Client: The target is a FimD/PapC C-terminal domain-containing protein from Enterobacteriaceae: MADFNTRVGRRVLMTLLYRGLPVPFGAEAKLKEGGSGIVGDDGQVYLTGVPEEGEISVAWSGAKQCTVHYHLAEQPEGASIIMQEEECH

The starting design is a 94-residue minibinder: HESDEDIFIRFFARQLRRARRELERDRSAASIERYRRYARAFGEHLRAFVRDAGIRDREEARRIAARFVAEFAGEGLSADEVREIAEAILEAAQ

Structure prediction before any mutation:
């Protein structure tokens, strides 16, 4: 029987704001647990395996610039991509 | 209303197209590296997306792979890069 890991983490399209402005295109967002993504337009980054709460380190210009402390909103439909806006401090 | 598959494909297609346009405007080492980082991230996330969607049907996995490939194949990826991405998707669907 295959081992299914259906609840390890979530799929999230997160909008990251730094000082009220979108995080720059090309920034790297890293989960504390080791997953990562690259920020696209409008501060958006796609992440998988995201725990229900945690920390994301965000870096650009060769250095960490800020940290996100997040708590994912509940989704009634389980498999849907969570779309959520977060402040990066 | 847009499906999760549509959201995923459009997000990564926009990223890759923008990174390609930057590369065409400025062929610096930084722009080249950024484009390659996006291409790799795209493939890794695509593999994860197929797996998380519970796709067990090879025909459905091939359909999603064709959609992803079609969104950016004409935007500066080589035939080898397109094939590599398609193979990564199909491998993840196994």
């Amino acid at each position: 029987m295959a081992d299914f890991n259906t609840r390890v983490g979530r799929r999230v399209l997160m909008t990251l704001l730094y000082r009220g402005l979108p995080v720059p295109f090309g920034a790297e967002a890293k989960l504390k647990e080791g997953g990562s993504g690259i920020v696209g337009d409008d501060g958006q980054v796609y992440l998988t395996g995201v725990p229900e709460e945690g920390e994301i380190s965000v870096a650009w210009s060769g250095a960490k610039q800020c940290t996100v402390h997040y708590h994912l909103a509940e989704q009634p439909e389980g498999a849907s991509i969570i779309m959520q806006e977060e402040e990066c401090h | 209303h847009e499906s999760d598959e549509d959201i995923f494909i459009r997000f990564f297609a926009r990223q890759l197209r923008r990174a390609r346009r930057e590369l065409e405007r400025d062929r610096s080492a930084a722009s080249i590296e950024r484009y390659r980082r996006y291409a790799r991230a795209f493939g890794e996330h695509l593999r994860a997306f197929v797996r998380d969607a519970g796709i067990r049907d090879r025909e459905e996995a091939r359909r999603i792979a064709a959609r992803f490939v079609a969104e950016f194949a004409g935007e500066g990826l080589s035939a080898d890069e397109v094939r590599e991405i398609a193979e990564a998707i199909l491998e993840a669907a196994q």

How does it sit?

Consultant: Every structure and effect here is a prediction, with no binding measurements behind it. The binder lays two helices across the target's strands. On helix 1, F11 rests against target L13, Q44, V45 and Y46, while R14 and R18 form salt bridges with target D41. On helix 2, Y38 lies against target F25, G26 and I38.

Client: The first trial is F11->H, A19->S and F49->Y. F11 fills that central patch, A19 grazes target F25, and F49 leans on target R11.

Consultant: Predicted binding is much weaker, and no reliable pose emerges. Polar histidine probably suits the largely hydrophobic patch poorly, though the other replacements may contribute.

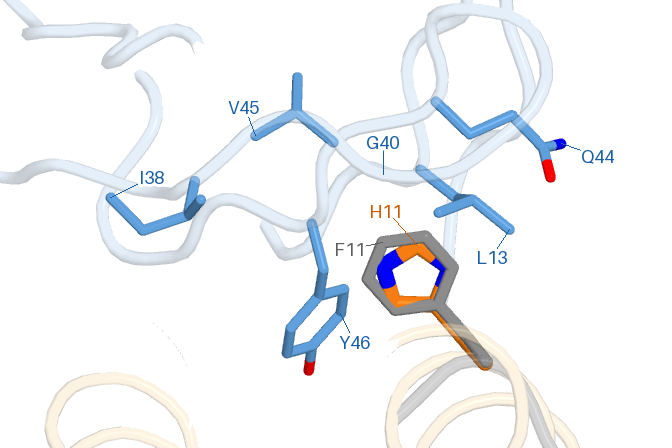
F11->H beside target L13, Q44, V45 and Y46, with the old side chain gray, the new one orange and target residues blue. Dashes in these pictures mark polar contacts in a single prediction; the text goes by what most predictions agree on, which may be fewer bonds.

Client: What about R14->M, R37->I, Y38->S and R56->Q? R14 and R37 pair with target D41 and E28, Y38 hydrogen-bonds to the target backbone at G26 and V39, and R56 has no steady partner.

Consultant: The calculation disfavors them, and the pose is uncertain. Removing charge pairs and a large ring together plausibly leaves too little grip.

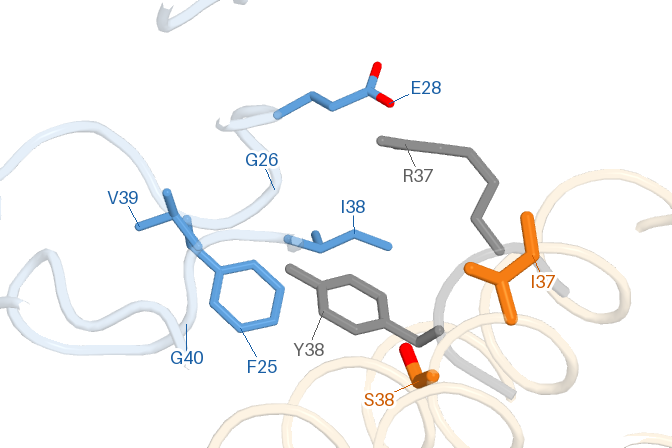
Y38->S and R37->I, overlaid on the earlier pose, near target F25, G26, E28 and I38.

Client: Next are D4->N, Q15->N and A53->E. D4 touches target R11, S80 and I81, Q15 lies against target G40, and A53 is free.

Consultant: Predicted affinity is much higher, and this becomes the reference. N4 gives up a salt bridge to target R11 but hydrogen-bonds to the target backbone at A79 as well as I81. N15 adds contact with target F25 and a bond to the backbone of target D41, while E53 pairs with target R11. Short amides seem to suit these backbone sites, but the credit is shared.

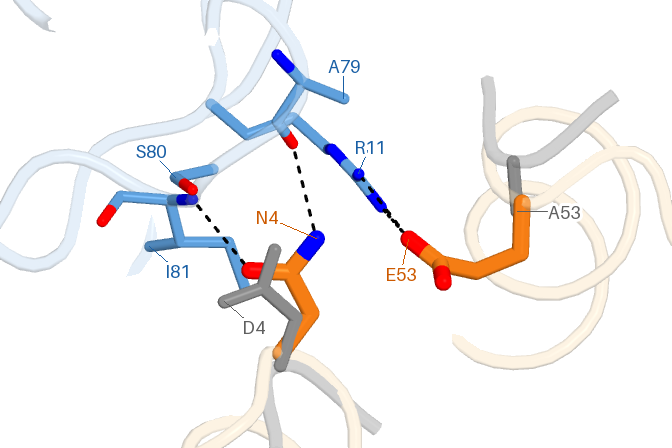
D4->N and A53->E with target R11, A79, S80 and I81.

Client: And F8->D with F11->T? Both rings touch target Y46.

Consultant: That is predicted to be very damaging, with no dependable pose. Small polar side chains probably cannot cover the hydrophobic center.

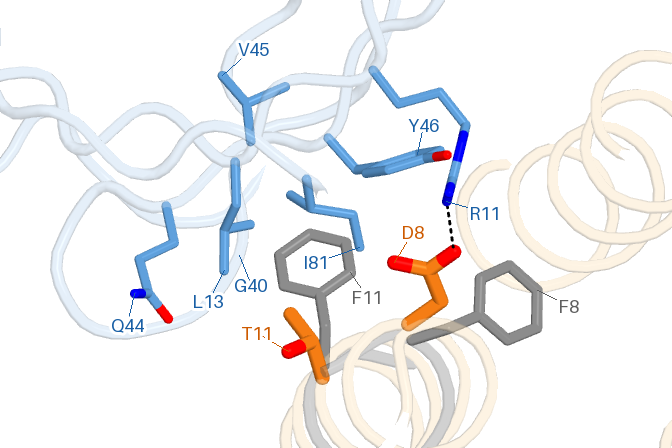
F11->T and F8->D near target L13, Q44, V45 and Y46.

Client: Consider F12->Y, R34->T, Y38->F and A86->T. F12 contacts target Y46, R34 and Y38 meet target F25, and A86 is outside the interface.

Consultant: Predicted binding is stronger, so all four are carried forward. Y12 stays on target Y46, and T34 only brushes the target. F38 loses the backbone hydrogen bonds but lies against target F25, I38, V39 and G40. Elsewhere, binder A19 settles onto target F25, H45 bonds to the backbone of target S36, and R14 loses its salt bridges. A snugger ring at 38 may outweigh the lost polar contacts.

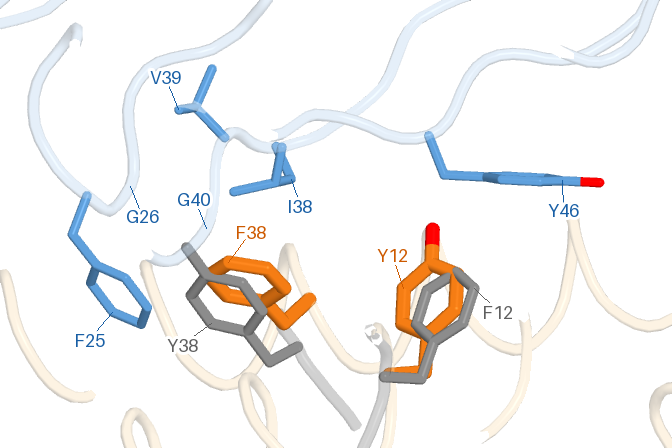
Y38->F and F12->Y with target F25, I38, V39, G40 and Y46.

Client: Now N4->R, F8->Y, R18->M and D52->E. N4 holds the target's A79–I81 loop, F8 touches target Y46, R18 pairs with target D41, and D52 rests against target R11.

Consultant: The set is strongly disfavored by the calculation. R4 and E52 find no steady partner, M18 cannot form the salt bridge, and although Y8 still meets target Y46, binder Y12 no longer does. Several anchors probably loosen at once.

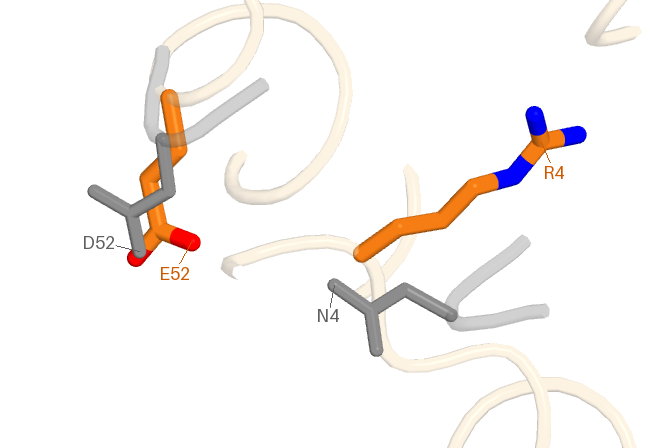
N4->R and D52->E, with the old binder overlaid on the new pose and no target residue near enough to draw.

Client: What of A30->E, E33->G, D80->E and E87->Y? None of the old residues holds the target.

Consultant: They are predicted to be tolerated, with essentially no change, and the reference stays. E30 just grazes target S61 and the rest remain free, which likely explains the indifference.

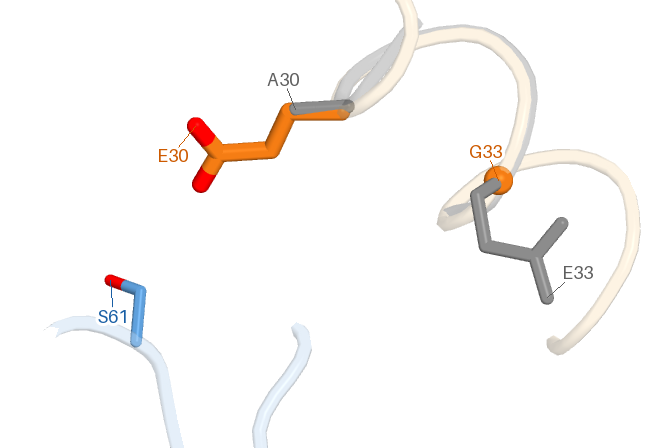
A30->E and E33->G, with target S61.

Client: And A41->S with D80->E? Binder A41 skims target I38, and D80 has no partner.

Consultant: Predicted affinity is about the same, so neither is kept. S41 lightly touches target G37 and I38, apparently fitting without adding much.

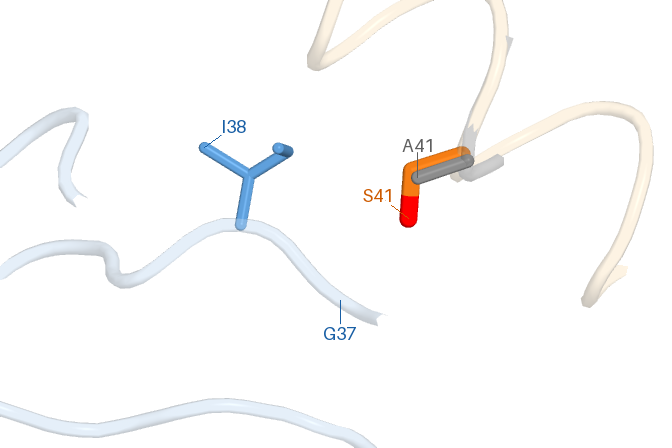
A41->S beside target G37 and I38.

Client: Then I7->V and A13->G. I7 touches target L13, I81 and M83, while A13 makes no lasting contact.

Consultant: The pair is predicted to be advantageous and gives a new reference. V7 keeps target L13 and I81 but lets go of M83, and G13 touches nothing. The smaller valine may seat the helix better, but the contacts alone do not explain the gain.

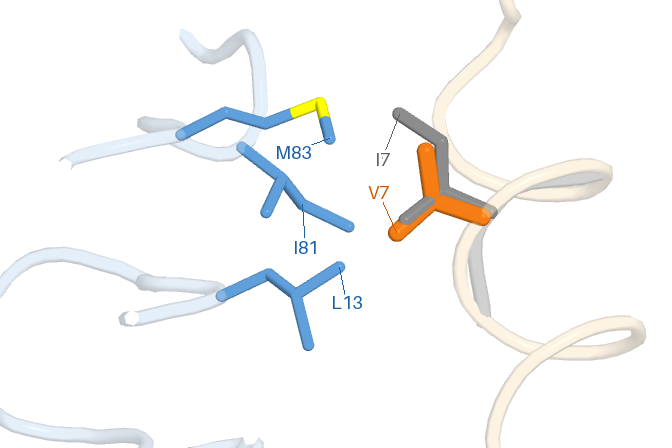
I7->V with target L13, I81 and M83.

Client: How about E2->Q, F8->Y and D52->Y? E2 brushes target M83, F8 meets target Y46, and D52 pairs with target R11.

Consultant: Predicted affinity is far lower. Q2 and Y52 are out of contact, Y8 remains on target Y46, and N4 loses its bonds to the target backbone. The missing charge pair or the added hydroxyl at 8 could be responsible. Both trials with Y8 fare badly, but both also alter position 52.

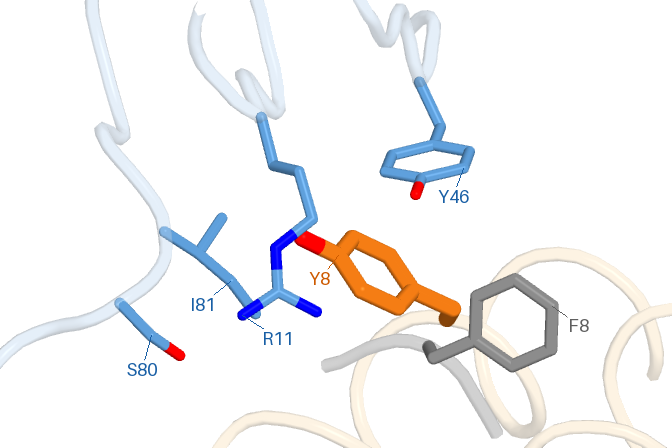
F8->Y near target R11, Y46, S80 and I81.

Client: Take N15->Q and R18->K. Both old residues touch target F25 and D41.

Consultant: Predicted binding weakens. K18 preserves arginine's contacts, and Q15 keeps the backbone bond but loses target F25. Binder V7 also slips off target L13, and D52 loses its salt bridge, suggesting that the longer amide shifts the binder, though lysine may play a part.

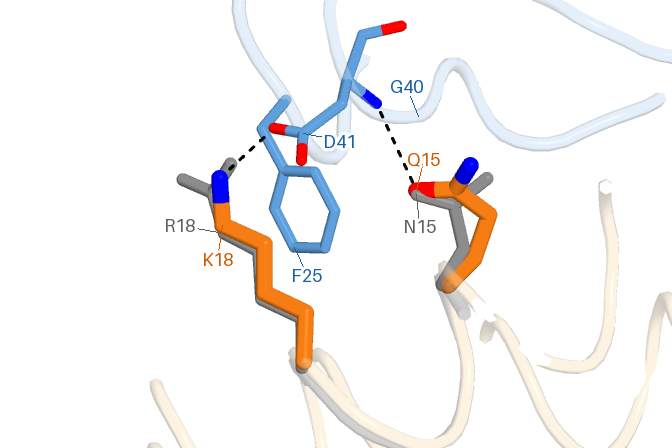
N15->Q and R18->K with target F25, G40 and D41.

Client: What happens with S3->T, D6->E and V7->I? Of these only V7 contacts the target, at L13 and I81.

Consultant: The calculation disfavors this trial. I7 retains only target I81, and R14's regained salt bridges do not compensate. That supports valine at 7, without isolating it.

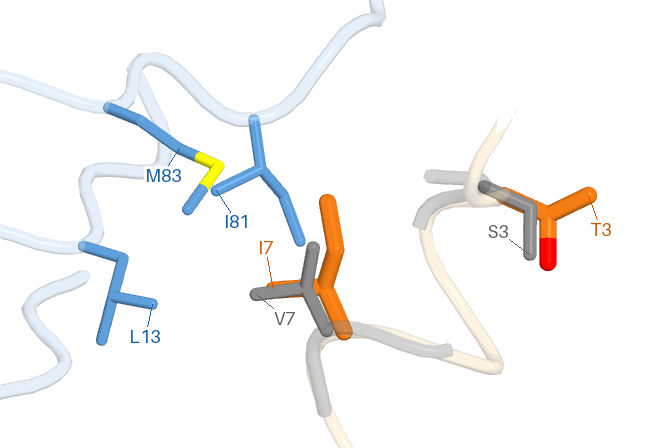
V7->I and S3->T near target L13, I81 and M83.

Client: And F38->Y with D52->E? F38 covers target F25 and I38 through G40, and D52 pairs with target R11.

Consultant: Predicted affinity is lower. E52 keeps the salt bridge and adds a hydrogen bond to target T48, whereas Y38 touches only target I38. The hydroxyl is the likelier cause, perhaps by keeping the ring from lying flat.

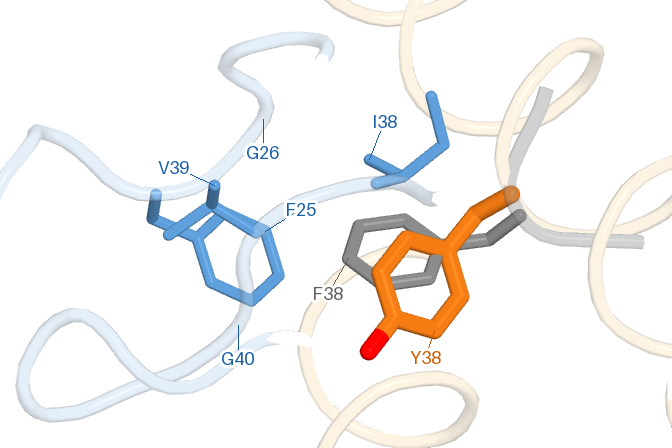
F38->Y with target F25, G26, I38, V39 and G40.

Client: Next, N15->Q, E53->V and R83->T. N15 touches target F25, G40 and D41, E53 pairs with target R11, and R83 is free.

Consultant: Predicted binding is much weaker. Q15 again loses target F25, V53 and T83 touch nothing, and D52 loses its snug contact with target R11. The drop exceeds that in the other N15->Q trial, suggesting that the acid at 53 matters.

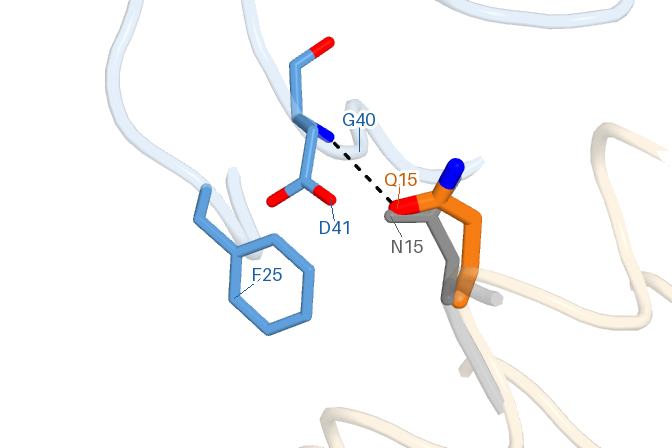
N15->Q beside target F25, G40 and D41.

Client: What about V7->L, A41->Q, F49->M and E53->M? V7 meets target L13 and I81, A41 skims target I38, F49 grazes target R11 and Y46, and E53 pairs with target R11.

Consultant: Together they are predicted to be severely damaging. L7 trades target I81 for M83, and Q41 bonds to target S36 as binder H45 loses its bond there. Neither methionine holds the target. Losing the acid is again a plausible cause.

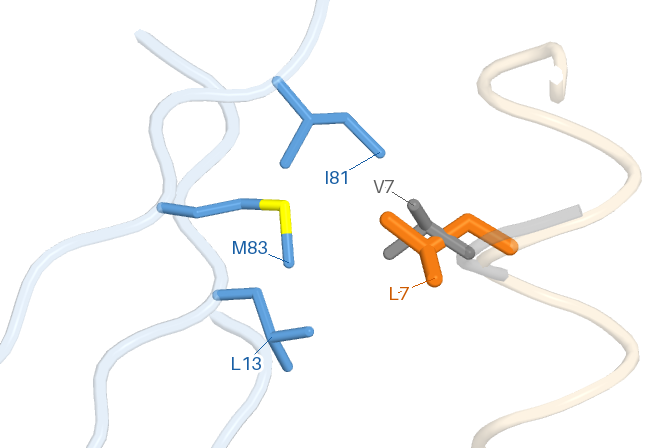
V7->L with target L13, I81 and M83.

Client: And Y12->M with N15->Y? Y12 lies against target Y46, and N15 bonds to the backbone of target D41.

Consultant: Predicted affinity falls sharply. M12 loses target Y46, and Y15 bonds to the backbone of target I38 instead. Binder V7 loses its contacts, and F38 leaves target G40, so the bulky ring at 15 may be prying the interface apart.

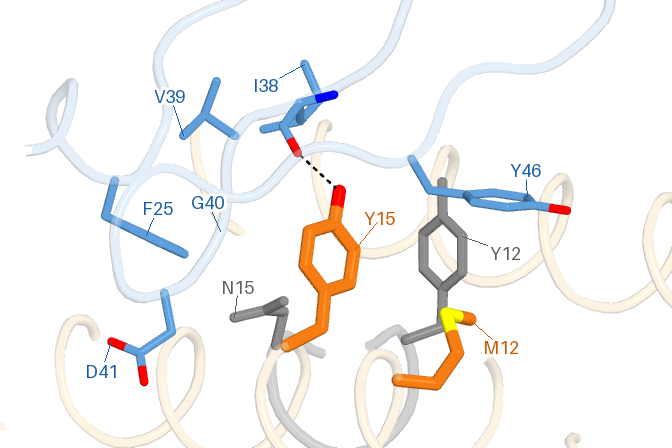
N15->Y and Y12->M near target F25, I38, G40, D41 and Y46.

Client: Which design is best overall?

Consultant: The reference carrying D4->N, I7->V, F12->Y, A13->G, Q15->N, R34->T, Y38->F, A53->E and A86->T. Its modelled interface is confident, and its predicted binding is much stronger than the starting design's: HESNEDVFIRFYGRNLRRARRELERDRSAASIETYRRFARAFGEHLRAFVRDEGIRDREEARRIAARFVAEFAGEGLSADEVREITEAILEAAQ

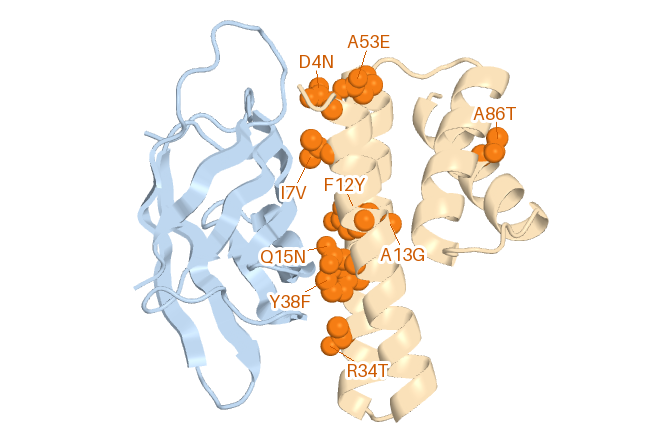
The final complex, with the target pale blue, the binder pale orange and side chains that differ from the start as orange spheres.

Client: So what does this target want from a binder?

Consultant: The predictions favor aromatic rings at binder positions 8, 11 and 12 around target Y46, phenylalanine at 38 over target F25 and I38 through G40, and valine at 7 beside target L13 and I81. They favor asparagines at 4 and 15 for bonding to the target backbone, arginine at 18 facing target D41, and acids at 52 and 53 facing target R11. Since the replacements come in groups, each preference is an inference. The calculations argue against polar replacements at 8 and 11, a hydroxyl on the ring at 38, larger side chains at 7 and 15, and removing the acids beside target R11.